# Substitutions in a three-segment minibinder against a PX domain-containing protein from Aphanomyces

Target, PX domain-containing protein (possibly one domain of it): MSSACGGSSSTACILRDIHAEVVDVHVASSTSPVYVVLVLPKVGPFVQALGTLPSHTVARTYSEWRQLYKTLLNVSNSTRRTACTCVLGSCPFWTMHLIVQSIPFPRKELFRWRRSPDLLQARKRALAHFVTTVVAKLQIYRPEIFDSSRTFSASSASNQSCCRFLRTLETFLGLDDDAIVRQFTSVSHKSRLQLTLEGWHSHRRNLFCLSASA

Starting binder, 67 residues: GFTKKERKLILKALRKILKKAEENGFKYIPPYVLPDGTEIPGKDPENAKKHLKELIKFFEEAEKADQ

Computed backbone of the complex, before any changes:
């Protein structure tokens, strides 16, 4: 790379730079239980924002979680007509379809008035595992796959991704709010290794096969 | 990294893609992007076949190492 700058078209997807977890469940007498998702920026060891790191919460009902699950599977399924219509003619996250299908997701319950503490805690744990796993697995993907410049227009100031898989997850986590994204971007460590084609074979072994550990 | 189960799922999907491509005579396969950024297939049918077989072999070797 001739210059040390980050390049003109290397806008990073914020999903690569966050951690998400379910930290609480709130029950009110007249509303469906909501599960509180805490979203935090991932900071590098050299970028420790002293004092006040931004954080962000969203509250989602089980029905909203189930809609997220169904939508992620639908947009990433390359055999469906409703699949993501990214620039390449197929969703670059089609392998996430396989991964998301493999994550246990809590089943729908028939009795909407049951708010047993055991059910709520089991769902909280399962939803925490689901969102944490989805975000972590996405972050294994090569960064260039997240490049939103393919559909980015000069009039679009949003950091929202053009890929429907990414957009769905961003919206669910409240990361379609430009103010939140700007806050997270200002503290995020952007130290990204840009790999040449020659270096990619070694990285592939780490991504798909743990033979370096075996 | 990816778990043993996830690698098996990817391998199974790649085998399905290869089978469908062979039945189609490698005329056209939508470009599939893998997590490492590799696109399958390229424009040349013989390159697409070669790349698919190489990737399948890579995942088969990973599966053997997982034993």
């Amino acid at each position: 790379m001739s210059s040390a700058c980050g390049g003109s078209s290397s806008t990073a997807c914020i999903l690569r730079d966050i951690h998400a977890e379910v930290v609480d469940v709130h029950v009110a007498s007249s509303t469906s239980p909501v599960y509180v998702v805490l979203v935090l920026p991932k900071v590098g060891p050299f970028v420790q924002a002293l004092g006040t790191l931004p954080s962000h919460t969203v509250a989602r009902t089980y029905s909203e979680w189930r809609q997220l699950y169904k939508t992620l599977l639908n947009v990433s399924n390359s055999t469906r007509r409703t699949a993501c219509t990214c620039v390449l003619g197929s969703c670059p996250f089609w392998t996430m379809h396989l991964i998301v299908q493999s994550i246990p997701f809590p089943r729908k319950e028939l009795f909407r008035w049951r708010r047993s503490p055991d059910l709520l805690q089991a769902r909280k744990r399962a939803l925490a595992h689901f969102v944490t796993t989805v975000v972590a697995k996405l972050q294994i993907y090569r960064p260039e796959i997240f490049d939103s410049s393919r559909t980015f227009s000069a009039s679009s100031a949003s950091n929202q991704s053009c890929c429907r898989f990414l957009r769905t997850l961003e919206t669910f986590l409240g990361l379609d709010d430009d103010a939140i994204v700007r806050q997270f971007t200002s503290v995020s460590h952007k130290s990204r290794l840009q790999l040449t084609l020659e270096g990619w074979h070694s990285h592939r072994r780490n991504l798909f096969c743990l033979s370096a550990s075996a | 990294g990816f778990t043993k189960k996830e690698r098996k799922l990817i391998l199974k999907a790649l085998r399905k893609i290869l089978k469908k491509a062979e039945e189609n005579g490698f005329k056209y396969i939508p470009p599939y992007v893998l997590p490492d950024g590799t696109e399958i297939p390229g424009k040349d049918p013989e390159n697409a076949k070669k790349h698919l077989k190489e990737l399948i072999k890579f995942f088969e070797e990973a599966e053997k190492a997982d034993q």

## The site and the starting interface

PX domains are best known for binding phosphoinositide lipids. Every structure and every outcome reported here is computed; nothing has been measured in the lab.

The site on the target combines helix residues (Trp94, Thr95, Leu98, Ile99, Ser102, Lys137, Ile140 and Ile145) with loop residues (Ser78, Thr79, Gly89, Ser90, Pro92, Tyr141 and Arg142). It is largely greasy, with positive charge at Lys137 and Arg142.

The binder meets it with three segments. At the N-terminus, Phe2 sits among the target's Ile99, Ile140, Tyr141, Leu207 and Phe208. Along helix 1, Glu6 forms a salt bridge with the target's Lys137, while Leu9, Ala13 and Ile17 line up against its Leu98 and Trp94. The third segment, binder residues 31 to 36, runs past the target's Trp94 and holds it partly through backbone hydrogen bonds. Helix 2 contributes little beyond Phe58 and Phe59, which touch the target's Arg204 and Phe208.

Each step below is compared with the reference, the best design so far. The starting binder is the first reference.

## 1. Phe2, Val33 and Leu34

This step combines arginine in place of Phe2, leucine in place of Val33 and methionine in place of Leu34. If all three substitutions are made, the binder is predicted to bind the target far worse, and the reference stays. In the reference, Phe2 fills a greasy pocket on the target, Val33 touches its Pro92 and Ile145, and Leu34 lies against its Trp94. The variant has no reliable predicted placement. A charged arginine probably suits the pocket around Phe2 poorly, but the step cannot separate the three changes.

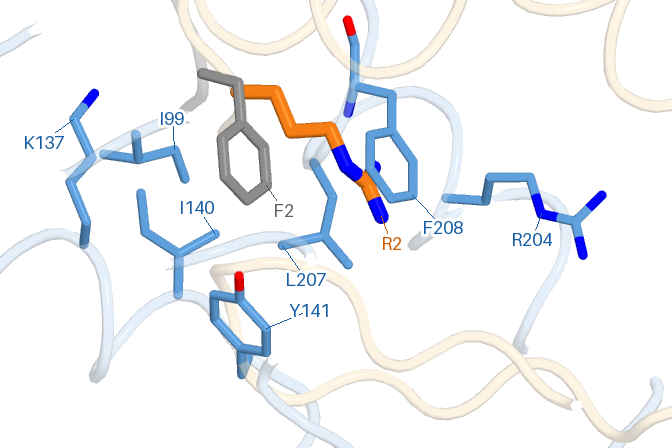
Close-up of arginine in place of Phe2, laid onto the earlier design's pose, with the old side chain in gray, the new one in orange and target residues including Ile99, Ile140, Tyr141 and Phe208 in blue. These views use one predicted model apiece and draw its polar contacts as dashes; some don't hold up in repeat predictions, and the text doesn't count them.

## 2. Leu9, Asp36 and Gly37

The substitutions are glutamate in place of Leu9, leucine in place of Asp36 and leucine in place of Gly37. The triple variant behaves in the prediction as a severely compromised binder, and the reference is unchanged. Leu9 rests on the target's Leu98 from helix 1, and Asp36, in a loop, pairs with the target's Arg204. The model finds no dependable pose for the variant. The step puts a charge where the contact is greasy and removes one where the contact is ionic, a plausible reason for the loss, though the shares are unknown.

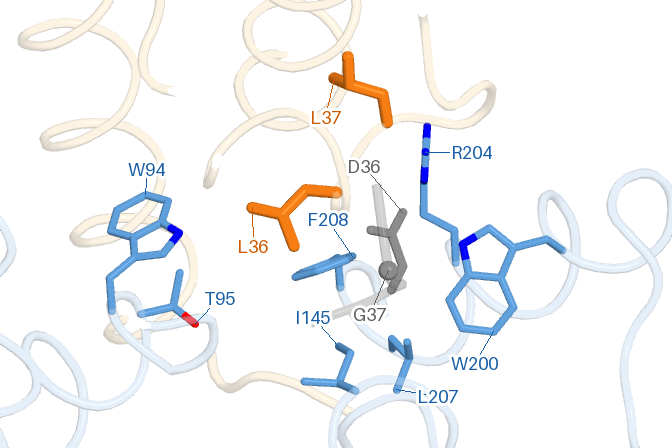
Close-up of leucine in place of Asp36 and of Gly37, laid onto the earlier design's pose, with target residues including Ile145, Arg204 and Phe208.

## 3. Lys27

Here glutamate stands in place of Lys27, in the loop after helix 1. The complex between the target and this variant is predicted to bind less tightly than the reference, which is retained. Lys27 has no lasting contact with the target, and the variant's pose is too uncertain to read. The contacts therefore do not explain the loss, although the substitution does reverse the charge at this position.

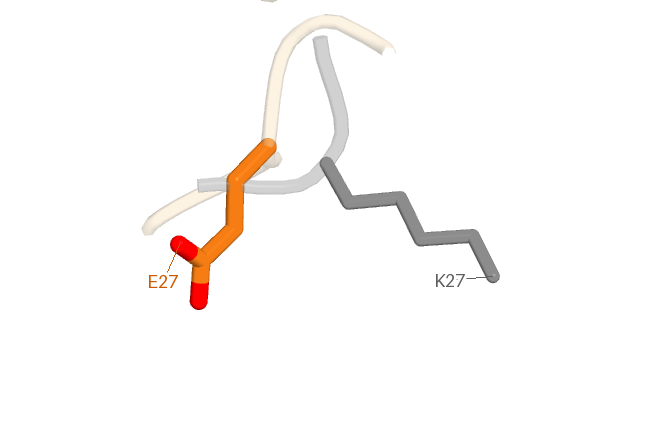
Close-up of glutamate in place of Lys27, laid onto the earlier design's pose, with no target residue close enough to be drawn.

## 4. Leu34

This step tests methionine in place of Leu34 alone. The predicted outcome is a large gain in binding to the target, and the variant becomes the new reference. Leu34 lies against the target's Trp94. Met34 makes only light contact with Trp94, Ile145 and Phe208, while the binder's Leu14, on helix 1, now reaches Trp94. The longer, more flexible methionine may let the neighboring helix settle better against the tryptophan. Step 1 contained this same substitution, so its loss more likely comes from position 2, position 33 or both.

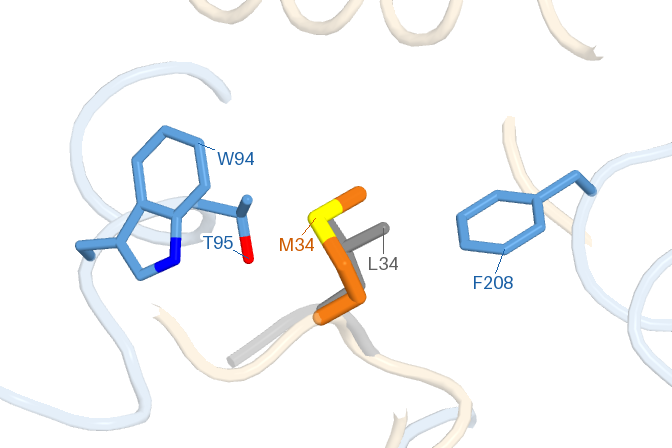
Close-up of methionine in place of Leu34, with the target's Trp94, Thr95 and Phe208.

## 5. Gly1, Tyr32 and Pro35

The substitutions are tryptophan in place of Gly1, leucine in place of Tyr32 and valine in place of Pro35. Triple mutant; target binding is predicted to be strongly diminished, and the reference stands. Gly1 offers a backbone hydrogen bond to the target's Lys137, Tyr32 stacks near its Trp94, and Pro35 touches Thr95, Tyr141 and Phe208 while its backbone bonds to that of Arg142. None of this can be followed in the variant, whose placement is unreliable. Losing the aromatic ring at position 32 may contribute, but the step does not isolate it.

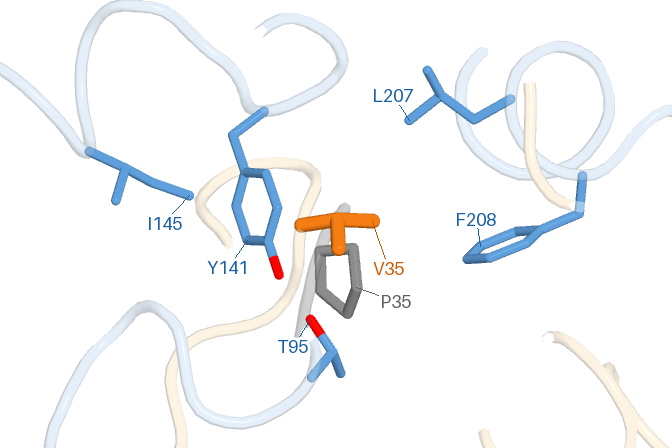
Close-up of valine in place of Pro35, with target residues including Thr95, Tyr141 and Phe208.

## 6. Glu6 and Val33

Aspartate in place of Glu6 is combined with serine in place of Val33. If both substitutions are made, the binder is expected to bind the target far worse, so the reference is kept. Glu6 holds the target's Lys137 through a salt bridge. Val33 touches Pro92 and Ile145, and its backbone bonds to Trp94. The variant's own contacts cannot be trusted. Aspartate keeps the negative charge, whereas serine gives up greasy surface, which makes position 33 the likelier source of trouble.

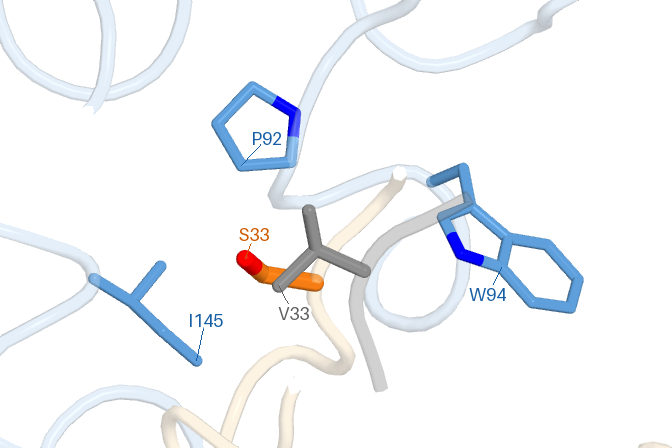
Close-up of serine in place of Val33, laid onto the earlier design's pose, with the target's Pro92, Trp94 and Ile145.

## 7. Glu6

Aspartate in place of Glu6 is now tested alone. This variant behaves in the prediction as a compromised binder, and the reference does not change. The loss is smaller than in step 6, and the pose is readable. Asp6 keeps both the salt bridge with the target's Lys137 and the contact with its Ile99. Arg7 and Phe58 of the binder gain contacts near the target's C-terminal end, while Pro31 lets go of Leu88. The shorter acid evidently still reaches the lysine, so the listed contacts do not account for the loss.

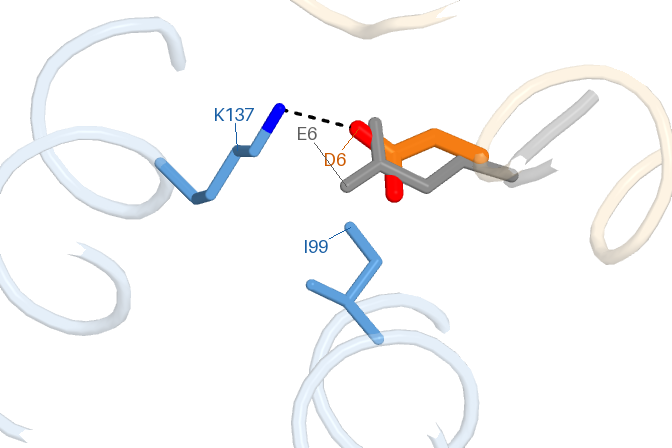
Close-up of aspartate in place of Glu6, with the target's Ile99 and Lys137.

## 8. Tyr32 and Val33

Lysine in place of Tyr32 accompanies serine in place of Val33. The complex between the target and this double variant is predicted to bind far less tightly than the reference, which remains in place. Both residues lie on strand 1, Tyr32 against the target's Trp94 and Val33 against its Pro92 and Ile145. The variant has no trustworthy pose. Two greasy side chains give way to polar ones beside a greasy surface, which may explain the loss, but the step does not say which matters more.

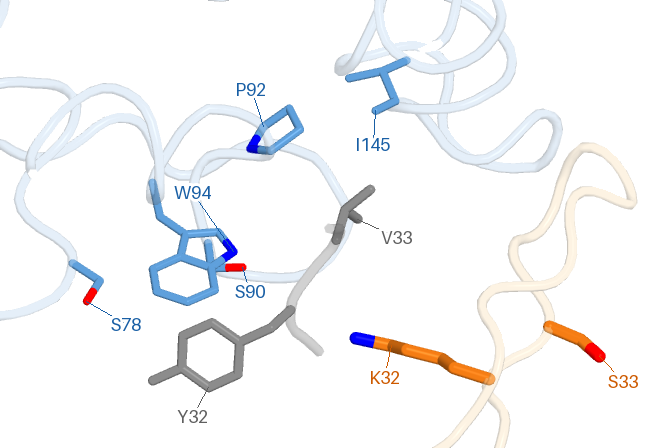
Close-up of lysine in place of Tyr32 and serine in place of Val33, laid onto the earlier design's pose, with target residues including Ser78, Pro92 and Trp94.

## 9. Glu6, Pro31 and Val33

This step joins aspartate in place of Glu6, serine in place of Pro31 and serine in place of Val33. The predicted outcome of the three together is a gain in binding to the target, and the variant becomes the reference. Asp6 keeps its salt bridge with Lys137. Ser31 loses the contact with the target's Leu88 but adds a backbone-to-backbone hydrogen bond with Ser90, and Ser33 keeps its backbone bond to Trp94. On helix 1, Leu9 now also meets Ile99, and Ile10 meets Thr95. Steps 6 and 7 lose without Ser31, so it probably matters here, though it is never tested alone.

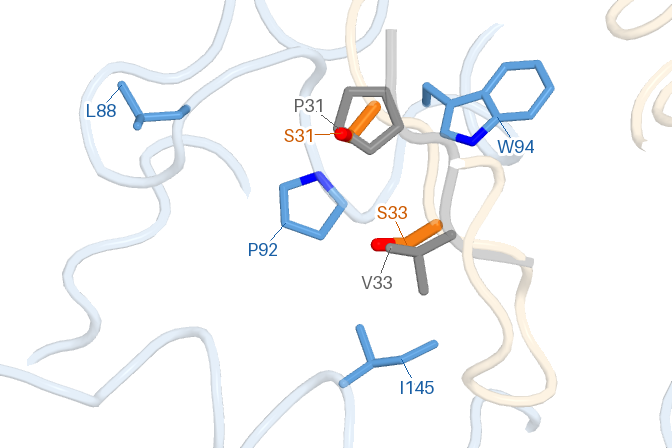
Close-up of serine in place of Pro31 and of Val33, with the target's Leu88, Pro92, Trp94 and Ile145.

## 10. Tyr32

Lysine in place of Tyr32 is tried alone on the new reference. Single mutant; target binding is predicted to be preserved, at about the same level, and the reference is not replaced. Tyr32 touches the target's Ser90 and Trp94. Lys32 stays against Trp94 and adds a hydrogen bond to Ser78. That polar contact may offset the lost aromatic ring.

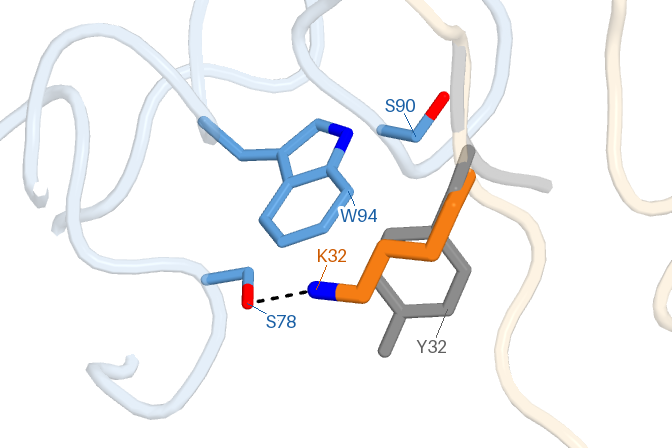
Close-up of lysine in place of Tyr32, with the target's Ser78, Ser90 and Trp94.

## 11. Asp36

Serine replaces Asp36, in the loop after strand 1. If this substitution is made, the binder is predicted to bind the target far worse, and the reference holds. In the reference, Asp36 touches the target's Phe208, and its earlier salt bridge with Arg204 is no longer listed. The variant's pose is unreliable. Serine lacks the negative charge, which may still matter near the target's arginines.

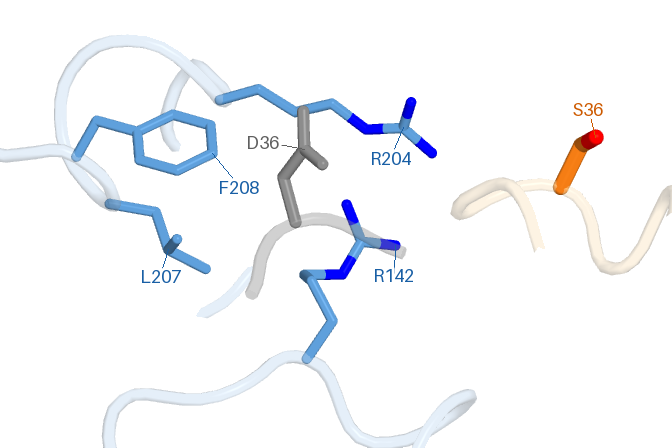
Close-up of serine in place of Asp36, laid onto the earlier design's pose, with the target's Arg142, Arg204, Leu207 and Phe208.

## 12. Asn47 and Leu55

Glutamate in place of Asn47 is paired with alanine in place of Leu55, both on helix 2. The double variant behaves in the prediction as a compromised binder, and the reference is unchanged. Neither position has a lasting target contact before or after. Trimming leucine to alanine may weaken the binder's own packing, but the interface contacts do not show the cause.

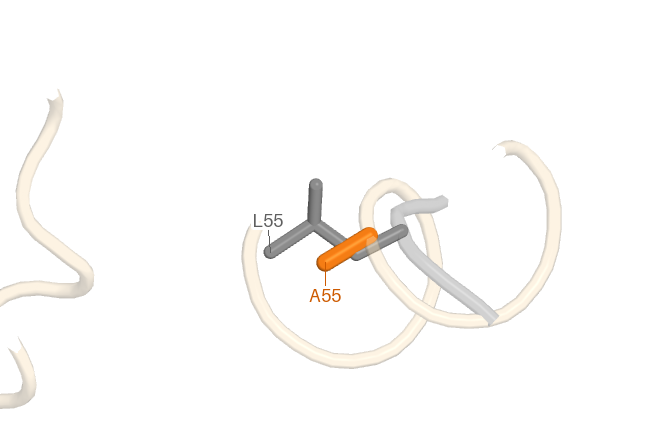
Close-up of alanine in place of Leu55, with no target residue close enough to be drawn.

## 13. Ile17

Methionine stands in place of Ile17, toward the end of helix 1. The complex between the target and this variant is predicted to bind less tightly than the reference, which is kept. Both side chains rest on the target's Trp94. Elsewhere, Asp6 loses its packing on Lys137 and Leu9 its contact with Ile99, while Lys5 and Ala13 gain contacts. Methionine's greater flexibility may suit this position less well than isoleucine.

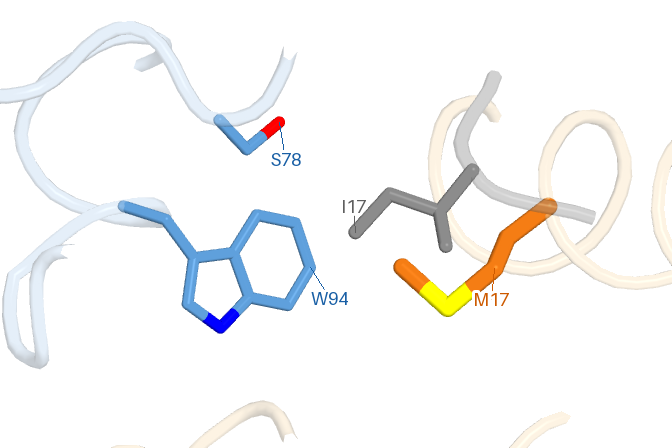
Close-up of methionine in place of Ile17, with the target's Ser78 and Trp94.

## 14. Met34

Leucine returns in place of Met34. The predicted outcome is a large loss of binding to the target, and the reference keeps its methionine. Both side chains touch the target only lightly, near Trp94 and Ile145, but with leucine the binder's Asp36 and Phe58 lose their contacts with Phe208. This agrees with step 4: methionine is favored here in two different backgrounds, perhaps because of its flexibility.

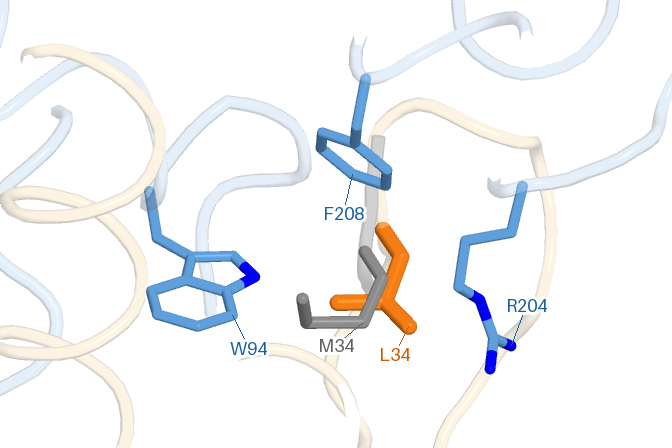
Close-up of leucine in place of Met34, with the target's Trp94, Arg204 and Phe208.

## 15. Ile29 and Phe59

Phenylalanine in place of Ile29 is combined with tyrosine in place of Phe59. Double mutant; target binding is predicted to be enhanced, and the variant becomes the reference. Position 29, in a loop, has no lasting target contact before or after. Phe59, on helix 2, touches the target's Phe208, and Tyr59 does not. Phe2 and Arg7 also leave Phe208. The contacts do not explain this gain, and the two substitutions are not separated.

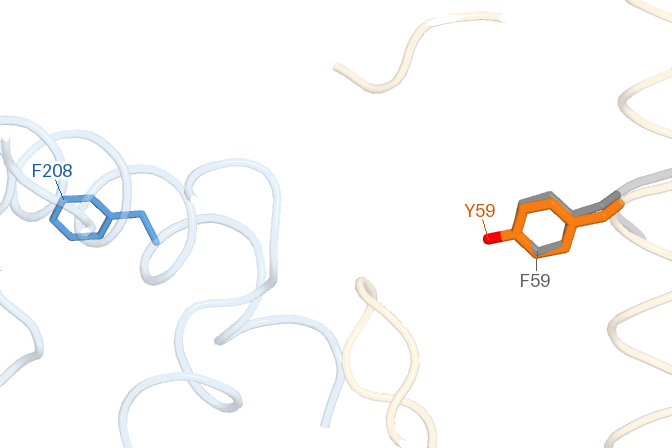
Close-up of tyrosine in place of Phe59, with the target's Phe208.

## 16. Tyr32

Arginine now stands in place of Tyr32. If this substitution is made, the binder is expected to bind the target about equally well, and the reference stays. Arg32 keeps the contact with the target's Trp94 but not the one with Ser90. As with lysine in step 10, a long basic side chain seems able to cover the tryptophan about as well as tyrosine does.

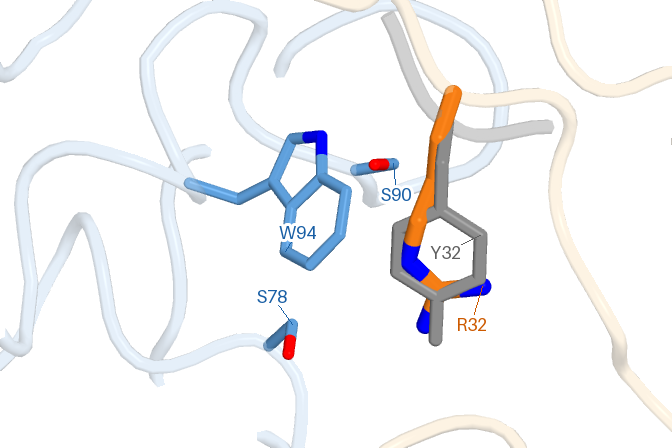
Close-up of arginine in place of Tyr32, with the target's Ser78, Ser90 and Trp94.

## 17. Lys16 and Pro35

Glutamate goes in place of both Lys16 and Pro35. The double variant behaves in the prediction as a severely compromised binder, and the reference is retained. Lys16 only grazes the target's Leu98, whereas Pro35 touches Thr95 and Tyr141 and pairs backbone to backbone with Arg142. The variant's placement is not dependable. A charge in place of the greasy proline is a plausible cause, but the step does not isolate it.

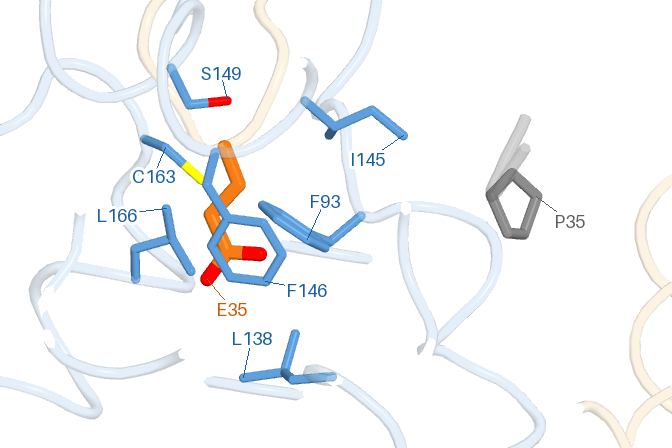
Close-up of glutamate in place of Pro35, laid onto the earlier design's pose, with target residues including Phe93, Ile145 and Phe146.

## 18. Thr3 and Ser33

Leucine in place of Thr3 accompanies aspartate in place of Ser33. The complex between the target and this double variant is predicted to bind less tightly than the reference, which is not replaced. Leu3 grazes the target's Lys137 much as Thr3 does. Asp33 keeps the backbone bond to Trp94 and gains a salt bridge with Arg150, while Asp6 loses its contact with Ile99. The added salt bridge may not repay the cost of burying a charge there.

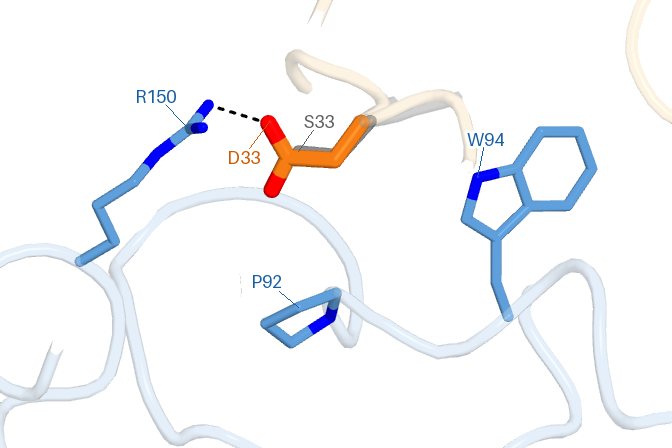
Close-up of aspartate in place of Ser33, with the target's Pro92, Trp94 and Arg150.

## The final design

The best design is the reference from step 15, predicted to bind far better than the starting binder. It carries Asp6, Phe29, Ser31, Ser33, Met34 and Tyr59.

Final binder: GFTKKDRKLILKALRKILKKAEENGFKYFPSYSMPDGTEIPGKDPENAKKHLKELIKFYEEAEKADQ

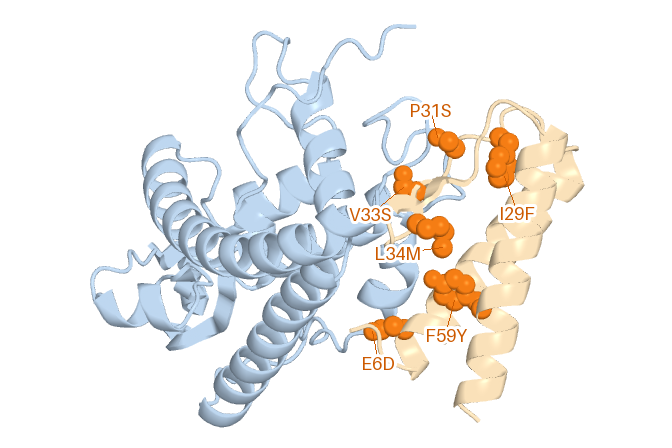
The whole final complex, with the target in pale blue, the binder in pale orange and the side chains that differ from the start as orange spheres.

## What this target wants from a binder

The predictions favor a greasy face on helix 1, with Leu9, Ile10, Ala13, Leu14 and Ile17 covering the target's Trp94, Thr95, Leu98 and Ile99. Isoleucine is preferred to methionine at position 17. Phe2 extends this face toward Ile140 and Tyr141; its replacement by arginine fails only in company, so its own weight is unproven.

At position 6, an acid suits the target's Lys137. Aspartate and glutamate both make the salt bridge, and which is preferred appears to depend on residues 31 and 33. Position 36 also favors aspartate, since serine alone brings a large predicted loss.

Along residues 31 to 35, backbone hydrogen bonds to Ser90, Trp94 and Arg142 carry much of the contact. Serine at 33 is favored only alongside Ser31 and Asp6. Position 32 accepts tyrosine, lysine or arginine over Trp94, and position 34 clearly favors methionine over leucine. Proline is the safer choice at 35, as both groups of substitutions that replace it fail.

The predictions advise against placing charge on the greasy helix face or at position 35, though those tests are all combined ones. They also caution that residues far from the target, such as Lys27, can matter for reasons the contacts do not reveal.